# An antibody Fv against the DprA winged helix domain

The surface this Fv covers on its target, a DprA winged helix domain-containing protein from Xanthomonas hortorum pv. pelargonii, consists of two helices, the loop between them and a stretch of the C-terminal tail. All structures and binding effects described here are computed, and none has been measured.

The target sequence is: MTPRKTDLAVTALQSHRSPLTLLQRRALILADGQRDLATLAQLLGGDAATLVQTLCAMGYLQLGEAGAGAGGIVDSPQFNASQN

The starting Fv is: VH: EVQLQQSGAEIVRSGASVKLSCAASGFTITEYFIHWVKQRPEQGLEWIGWIVPDDGSTAYAPKFQGKATMTADTSSNTAYLQLSRLTSEDTAVYFCNGSPTEPGSELPEYWGQGTTLTVSS VL: DVLMTQTPLSLPVSLGDQASISCRSSQSLLNPYGDNALEWYLQKPGQSPKLLIYKASTRVSGVPDRFSGSGSGTDFTLKISRVEAEDLGVYYCFQARQLPETFGGGTKLEIK

The predicted pose of the binder on its target:
């Protein structure tokens, strides 16, 4: 089970007025569909199961079945500004 | 006392680079979005982008991609704006601003005092 | 990009007057959380901008009651019920709904 952030979460990560806590931001940044819960818990420094459950209920995560991700190094995201 | 203290005025030659700093005291930048805003003489405010020092994520306005690089050093509680390939169009006051990341916070936002950058030929 | 259009560009007033500043966005600022991602700033001469209003209508703690924001979607208004000397300066609206975040062109509130 490898959580993946939804489009709603990507939008929330781009807003400085979103309802996300710091821990929720970290979890969503890591949740690319390639990391299982054990990997997420390790990278987040603690409990991931409750956090993932909450983010799923909020519509920010979805669970997928993918091969085990490598985990590990996380590139800091750079969000592209919209072009009209 | 709570503040963002920006580095002093800079006079820099065209074509060079400069790195401006924004040091926080009285709060931790990892709890904030740090925005950078440009204001050319007698002109309005222009959003450059933000960085979230906690996770390193950034957003840039398209006009500043390739021009500006935002970084943060959490150990010194300081955010940085680097501007490259300077031209006269980069002559401006640059402000930093801290906006809390935690939802439901009463906002005081914190603003730096601004750094005047002058690009000379 | 979301274009933010402020009117008027200059607003001469007498102290004690009501002032009204308009901000119109080229796209809706209503976010998925039910809030308008619209902010109002005041920049006094020689100073940094200061946040007055966020979510279109919520005053920052310490901002006087004479400041009020209203509007939704694409049309927003800042009102100052009784202008005082310390209210003079340039007002900017600002949207945080979509990247890039953008400022309006500013409205200078000044004495007649």
């Amino acid at each position: 089970m490898t959580p993946r952030k939804t489009d709603l979460a990507v939008t929330a990560l781009q807003s400085h007025r979103s309802p996300l806590t710091l821990l929720q931001r970290r979890a969503l940044i890591l949740a690319d569909g390639q990391r299982d819960l054990a990997t997420l818990a390790q990278l987040l420094g603690g409990d991931a199961a409750t956090l993932v459950q909450t983010l799923c209920a909020m519509g920010y995560l979805q669970l997928g079945e993918a091969g085990a991700g490598a985990g590990g190094i996380v590139d800091s995201p750079q969000f592209n500004a919209s072009q009209n | 006392e709570v503040q963002l203290q920006q580095s002093g005025a800079e006079i820099v030659r065209s074509g060079a680079s400069v790195k401006l700093s924004c040091a926080a005291s009285g709060f931790t930048i990892t709890e904030y979005f740090i925005h950078w805003v440009k204001q050319r003489p007698e002109q309005g405010l222009e959003w450059i982008g933000w960085i979230v020092p906690d996770d390193g994520s950034t957003a840039y306005a398209p006009k500043f991609q390739g021009k500006a690089t935002m970084t943060a050093d959490t150990s010194s509680n300081t955010a940085y704006l680097q501007l490259s390939r300077l031209t006269s169009e980069d002559t401006a006051v640059y402000f930093c601003n801290g906006s809390p990341t935690e939802p439901g916070s009463e906002l005081p936002e914190y603003w730096g005092q601004g750094t005047t950058l002058t690009v000379s030929s | 990009d979301v274009l933010m259009t402020q009117t008027p560009l200059s607003l001469p007033v007498s102290l004690g007057d009501q002032a009204s500043i308009s901000c119109r966005s080229s796209q809706s600022l209503l976010n998925p959380y039910g809030d308008n991602a619209l902010e109002w700033y005041l920049q006094k001469p020689g100073q940094s901008p200061k946040l007055l209003i966020y979510k279109a209508s919520t005053r920052v703690s310490g901002v006087p009651d004479r400041f009020s924001g209203s509007g939704s979607g694409t049309d927003f208004t800042l009102k100052i019920s009784r202008v005082e000397a310390e209210d003079l300066g340039v007002y900017y609206c600002f949207q945080a709904r979509q990247l890039p975040e953008t400022f309006g062109g500013g409205t200078k509130l000044e004495i007649k």

Numbering is sequential along each chain. Antibody residues carry HC for the heavy chain or LC for the light chain, and unprefixed residues belong to the target.

The first helix presents Leu8 and Gln14, the loop His16 and Arg17, and the second helix a mixture of hydrophobic and basic side chains: Leu22, Arg25, Arg26 and Ile29. The tail adds Pro77, Gln78 and Phe79. Each mutant is built on and compared with the baseline, the best design so far, which is initially the starting Fv.

## The central loop and the second helix

The first mutant, with glutamate in place of HC Phe33 and arginine in place of HC Glu109, is strongly disfavored by the calculation. In the baseline, the CDR-H1 phenylalanine lies against Ser15 and His16, and the CDR-H3 glutamate forms a salt bridge with Arg17. The mutant cannot be placed reliably on the target. Losing an aromatic surface and setting a positive charge opposite Arg17 are both plausible causes, but their effects cannot be separated.

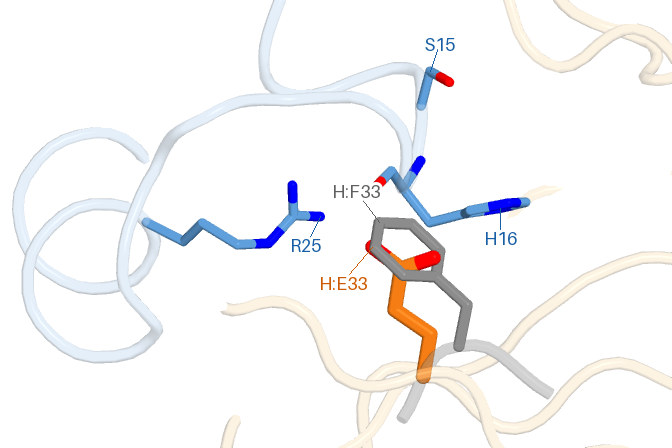
Glutamate in place of HC Phe33 near Ser15, His16 and Arg25, with the old side chain gray, the new one orange and target residues blue. Only one of the repeated predictions is pictured each time, with dashes for its possible hydrogen bonds; the description keeps to bonds found in a majority of the models.

The calculation also strongly disfavors glycine in place of HC Asp55. This CDR-H2 aspartate pairs with Arg25, rests against Ile29 and hydrogen bonds to the backbone of Ser76. Glycine has no side chain for these jobs and may also loosen the loop, which could explain why no dependable binding mode emerges.

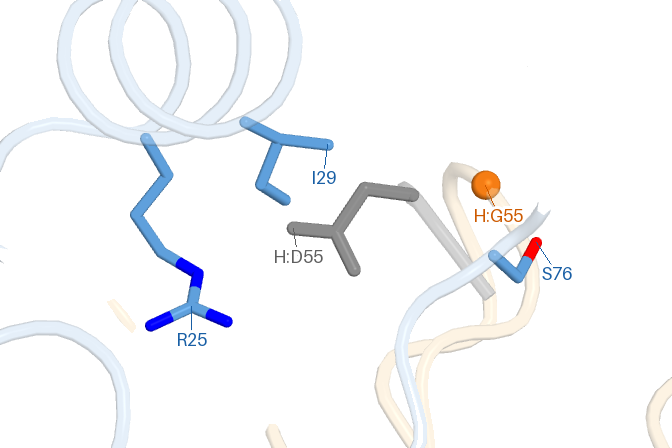
Glycine in place of HC Asp55, overlaid on the baseline pose, with Arg25, Ile29 and Ser76.

## Around Gln14, Pro19 and the tail

Asparagine in place of HC Trp50, together with isoleucine in place of LC Leu99, is heavily disfavored. Both original residues, in CDR-H2 and CDR-L3 respectively, contact Gln14, and the tryptophan also reaches Phe79. The mutant has no trustworthy pose from which to read new contacts. Exchanging an indole for a small amide is the more drastic chemistry, though this pair alone cannot assign responsibility.

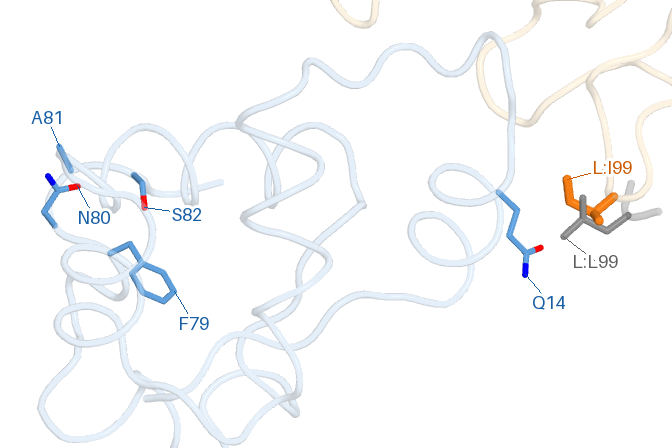
Isoleucine in place of LC Leu99, with Gln14 and the tail from Phe79 to Ser82.

A mutant carrying phenylalanine in place of HC Ala59 and leucine in place of HC Pro103 is disfavored. The CDR-H2 alanine only grazes Phe79, and the larger ring finds no lasting partner. The CDR-H3 proline lies along Pro19, Leu20 and Thr21, whereas the leucine meets Arg17 in a shifted pose. HC Ser99 gains hydrogen bonds to His16 and Arg17, but HC Trp50 leaves Gln14 and Phe79, and HC Asp54 leaves Leu22. The gains apparently do not repay the lost packing.

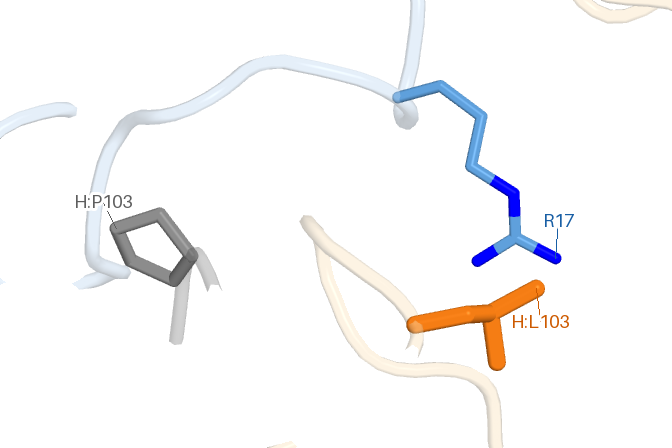
Leucine in place of HC Pro103 beside Arg17, with the old binder overlaid on the new pose.

On its own, asparagine in place of HC Trp50 is strongly disfavored by the calculation. Again the Fv has no reliable placement, so this substitution suffices to explain the earlier double mutant, leaving the effect of LC Ile99 unknown. The broad indole probably matters because it spans Gln14 and Phe79, linking the first helix and the tail in a way a short polar side chain cannot.

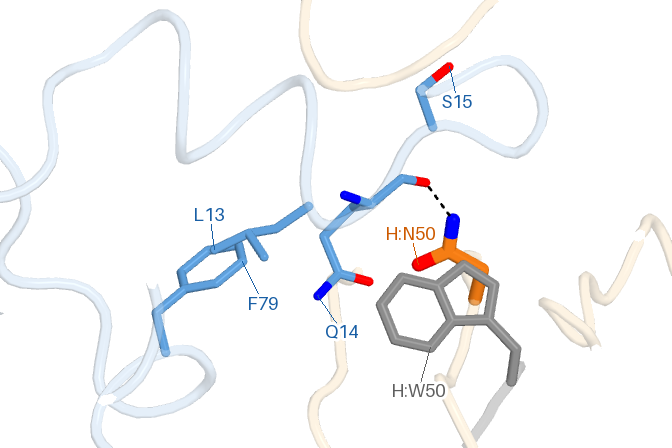
Asparagine in place of HC Trp50, with Leu13, Gln14, Ser15 and Phe79.

Isoleucine in place of HC Thr58, combined with isoleucine in place of HC Pro108, is favored, and both enter the baseline. HC position 58 keeps its hydrogen bonds to Pro77 and Phe79, which run from backbone to backbone, while HC position 108 has no persistent target contact before or after. The differences appear elsewhere in CDR-H3: HC Ser99 and HC Leu107 engage Arg17, HC Glu102 settles against Leu22, and HC Pro103 releases Leu20 and Thr21. Removing a proline may let the loop rearrange, but neither substitution can be credited alone.

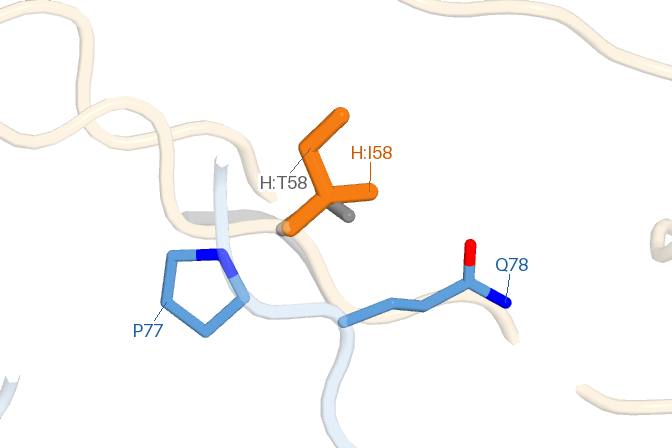
Isoleucine in place of HC Thr58, with Pro77 and Gln78.

## The helical faces and Arg17

The calculation disfavors tyrosine in place of HC Asp54 paired with phenylalanine in place of LC Pro32. The tyrosine keeps the aspartate's contact with Leu22 and adds Arg26, while in CDR-L1 the phenylalanine keeps Leu8 but loses Thr11. The Fv moves, breaking the backbone hydrogen bonds of HC Ile58 and the contact of HC Ser57 with Pro77. Extra bulk against one or both helices may lever CDR-H2 away from the tail.

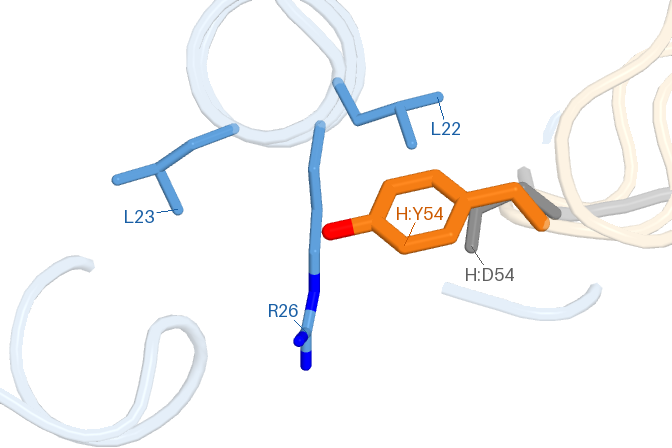
Tyrosine in place of HC Asp54, with Leu22, Leu23 and Arg26.

With aspartate in place of HC Glu31 and tyrosine in place of HC Glu109, the design is strongly disfavored. The shorter CDR-H1 acid scarcely reaches Leu22, against which the glutamate rests, and the tyrosine trades the Arg17 salt bridge for a hydrogen bond. HC Ser99 also loses Arg17, LC Tyr33 loses Ala12 and LC Phe94 loses His16, although contacts appear at Ser18 and Thr21. The ring may crowd the residues around the central loop, but the shortened acid could contribute too.

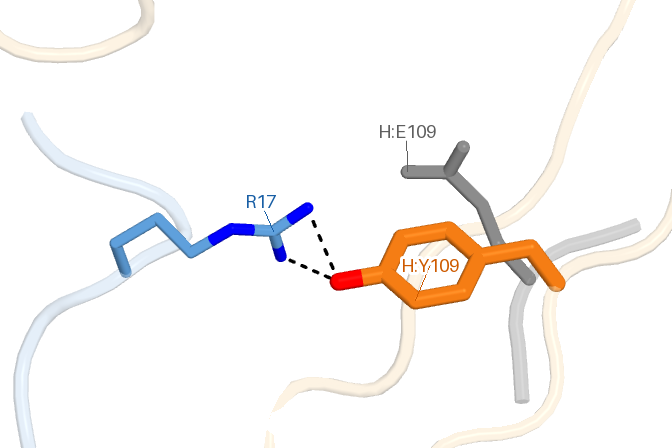
Tyrosine in place of HC Glu109, beside Arg17.

Valine in place of HC Thr101 is favored by the calculation and is carried forward. Both side chains sit in CDR-H3 against Leu22 and have nearly the same shape, but valine has a methyl where threonine has a hydroxyl. A wholly nonpolar neighbor probably suits the leucine better. Elsewhere LC Tyr33 gains Ser18, while contacts from HC Pro103 to Pro19, LC Glu39 to His16 and LC Leu99 to Ser82 disappear.

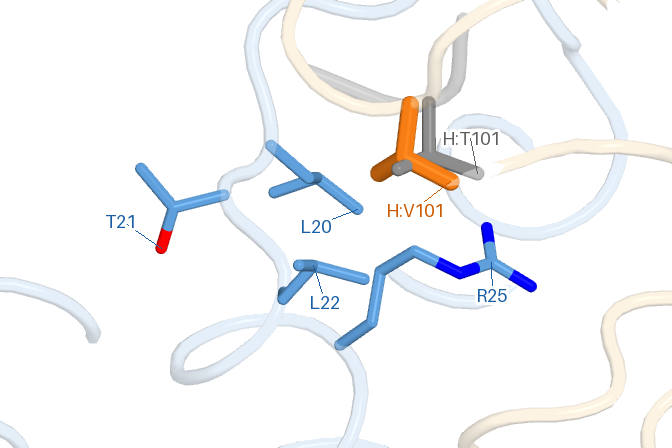
Valine in place of HC Thr101, with Leu20, Thr21, Leu22 and Arg25.

Putting asparagine in place of HC Asp55 and glutamine in place of HC Ser57 gives a disfavored mutant. Asparagine retains Ile29 but cannot form the salt bridge with Arg25. Glutamine preserves serine's hydrogen bond to Arg25 and reaches Ile29 and the Leu13 backbone, at the expense of Pro77 and Phe79. Taken with the glycine mutant, this suggests that the charge of HC Asp55 matters, though the lost tail contacts may share the cost.

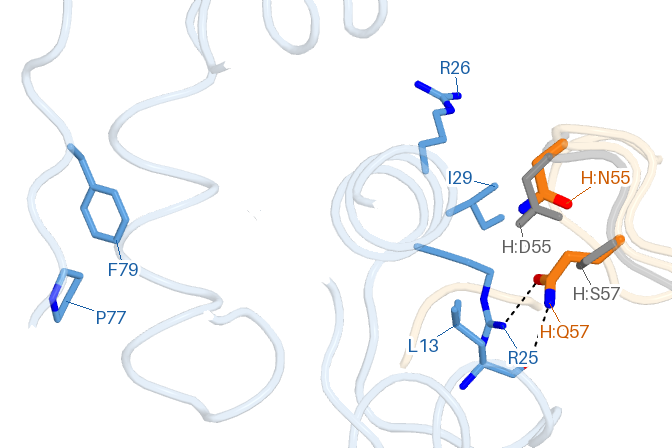
Asparagine in place of HC Asp55 and glutamine in place of HC Ser57, with Leu13, Arg25, Ile29, Pro77 and Phe79.

## His16 and its neighbors

The calculation favors asparagine in place of LC Glu101, which joins the baseline. The CDR-L3 glutamate hydrogen bonds to His16, whereas the asparagine makes no sustained target contact. His16 instead gains a hydrogen bond with HC His35 and parts from LC Phe94, while HC Phe33 meets Ser15 and LC Pro32 meets Thr11. Perhaps holding a carboxylate here costs more in lost solvation than its hydrogen bond returns.

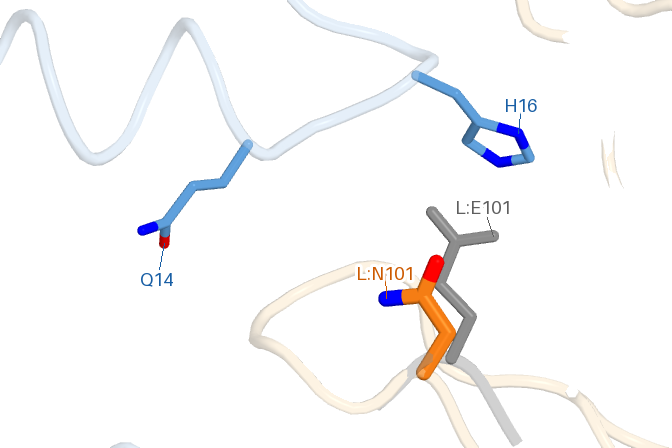
Asparagine in place of LC Glu101, with Gln14 and His16.

Threonine in place of HC Glu109 is neither favored nor disfavored, so the glutamate stays. The salt bridge to Arg17 dwindles to a glancing contact, and HC Pro103 regains Pro19. That bridge thus seems dispensable in this baseline, possibly because Arg17 has other partners, including LC Glu39. The earlier arginine and tyrosine mutants may have suffered from bulk, charge repulsion or their accompanying substitutions.

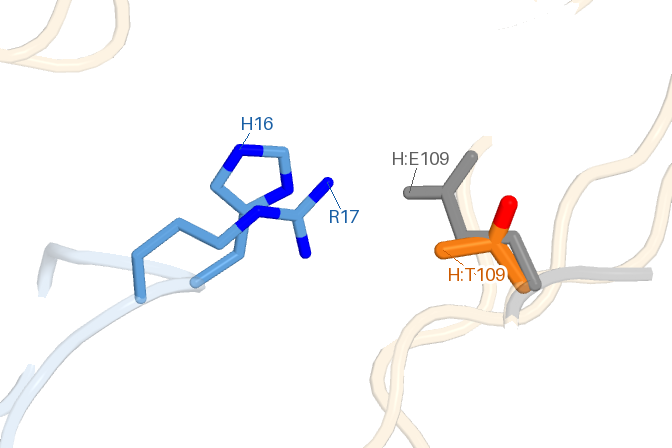
Threonine in place of HC Glu109, with His16 and Arg17.

Tyrosine in place of HC Phe33, alongside threonine in place of HC Val101, is disfavored by a wide margin. The tyrosine keeps the ring's contacts with Ser15, His16 and Arg25 and adds hydrogen bonds to Arg25 and the Ser15 backbone. The threonine, however, only brushes Ser18, Leu20 and Leu22, giving up valine's firmer contact with Leu22. Reversing a favored substitution probably explains part of the result, and the tyrosine's share is unresolved. Added hydrogen bonds evidently do not guarantee better predicted binding.

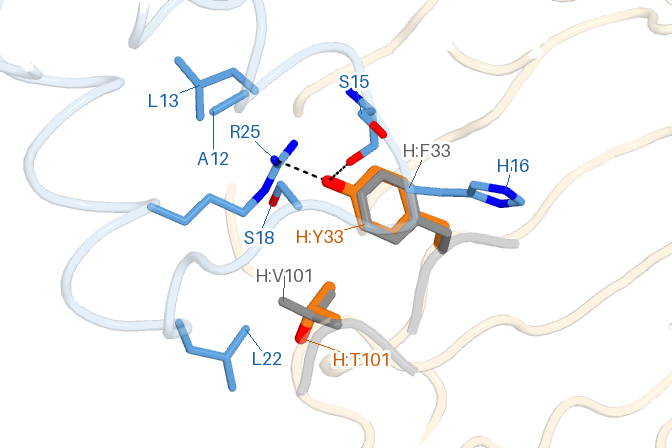
Tyrosine in place of HC Phe33 and threonine in place of HC Val101, with Ser15, His16, Ser18, Leu22 and Arg25.

## The heavy-chain loops, from rim to center

Alanine in place of HC Gly56 makes little difference to the calculation and is not kept. The CDR-H2 glycine skims Pro77, and the alanine skims Asn84 at the end of the tail. The position appears to lie at the rim, where a methyl has little to bury.

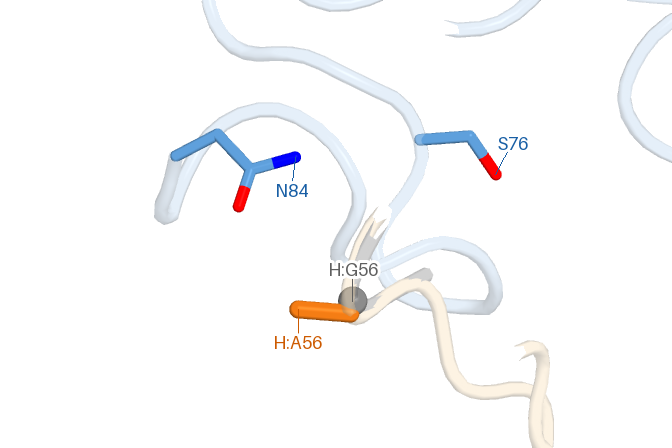
Alanine in place of HC Gly56, with Ser76 and Asn84.

The calculation is similarly indifferent to isoleucine in place of HC Val101, and valine remains. Isoleucine keeps Leu22 and extends to Arg25, while HC Val52 gains Arg25 and HC Ser99 gains His16. Meanwhile HC Glu31, HC Asp54 and HC Glu102 lose their packing against Leu22. The extra carbon seems to redistribute contacts without net benefit.

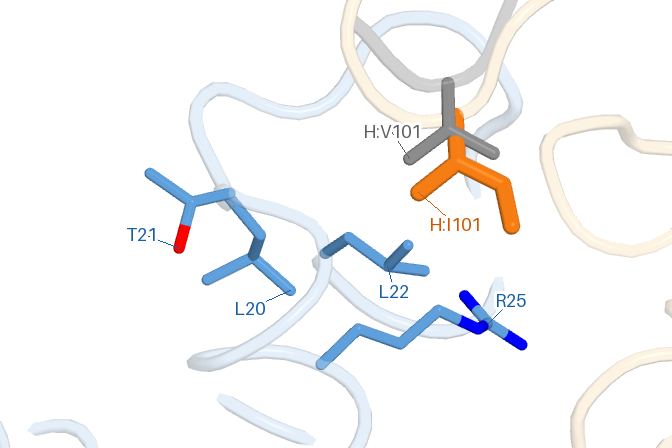
Isoleucine in place of HC Val101, with Leu20, Thr21, Leu22 and Arg25.

With threonine in place of HC His35, the mutant comes out about level with the baseline, which is retained. The CDR-H1 histidine touches and hydrogen bonds to His16, and threonine does neither. LC Phe94 returns to His16 and LC Pro100 meets Gln78, which may compensate.

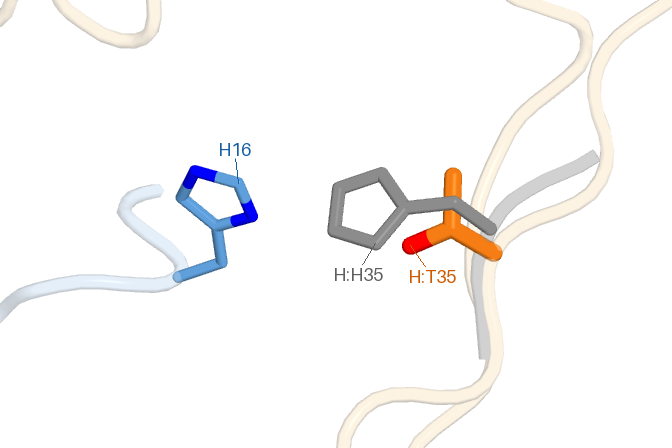
Threonine in place of HC His35, beside His16.

Arginine in place of HC Gly56 is essentially neutral and is not adopted. The glycine's slight contact with Pro77 gives way to equally slight ones with Asn80 and Asn84. As with alanine, the side chain probably has room because it faces mostly solvent.

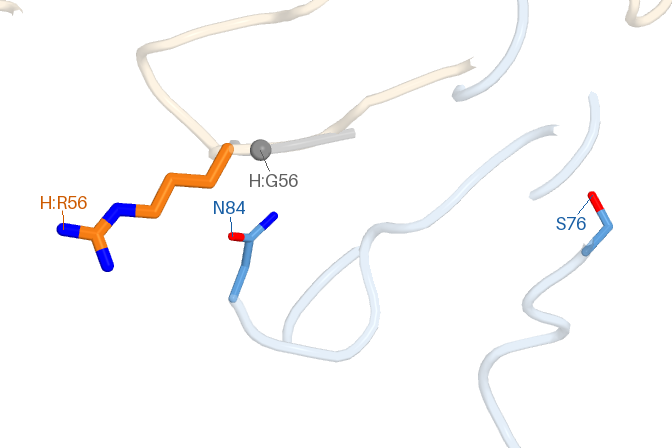
Arginine in place of HC Gly56, with Ser76 and Asn84.

## The whole interface

The best design carries isoleucine in place of both HC Thr58 and HC Pro108, valine in place of HC Thr101 and asparagine in place of LC Glu101. The calculation strongly favors it over the starting Fv and models its interface with confidence.

Its sequence is: VH: EVQLQQSGAEIVRSGASVKLSCAASGFTITEYFIHWVKQRPEQGLEWIGWIVPDDGSIAYAPKFQGKATMTADTSSNTAYLQLSRLTSEDTAVYFCNGSPVEPGSELIEYWGQGTTLTVSS VL: DVLMTQTPLSLPVSLGDQASISCRSSQSLLNPYGDNALEWYLQKPGQSPKLLIYKASTRVSGVPDRFSGSGSGTDFTLKISRVEAEDLGVYYCFQARQLPNTFGGGTKLEIK

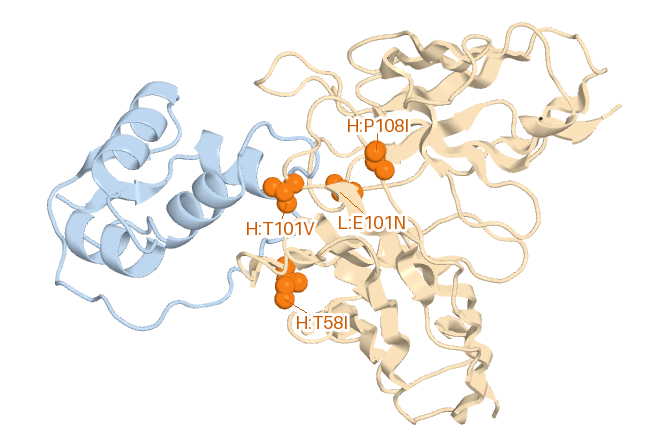
The final complex, with the target pale blue, the binder pale orange and the side chains that differ from the start as orange spheres.

Against this target, the predictions favor a large aromatic at HC position 50 to span Gln14 and Phe79, an aspartate at HC position 55 for Arg25, and a branched nonpolar residue, valine or isoleucine, at HC position 101 against Leu22. Near His16, they prefer neutral asparagine to glutamate at LC position 101. Single substitutions support each of these preferences.

Less directly, they favor keeping HC Phe33 against Ser15 and His16, and the backbone of HC position 58 paired with the tail. The isoleucines at HC positions 58 and 108 are supported only as a pair. Arg17 is held by HC Ser99, HC Leu107, HC Glu109 and LC Glu39, yet threonine is tolerated at HC position 109, as it is at HC position 35, and HC position 56 accepts a small or a large side chain.

The clearest things to avoid are giving up the ring of HC Trp50 or the side chain of HC Asp55. The double mutants also counsel caution with arginine or tyrosine at HC position 109, and with added bulk that shifts the Fv off the tail, even where it brings new contacts.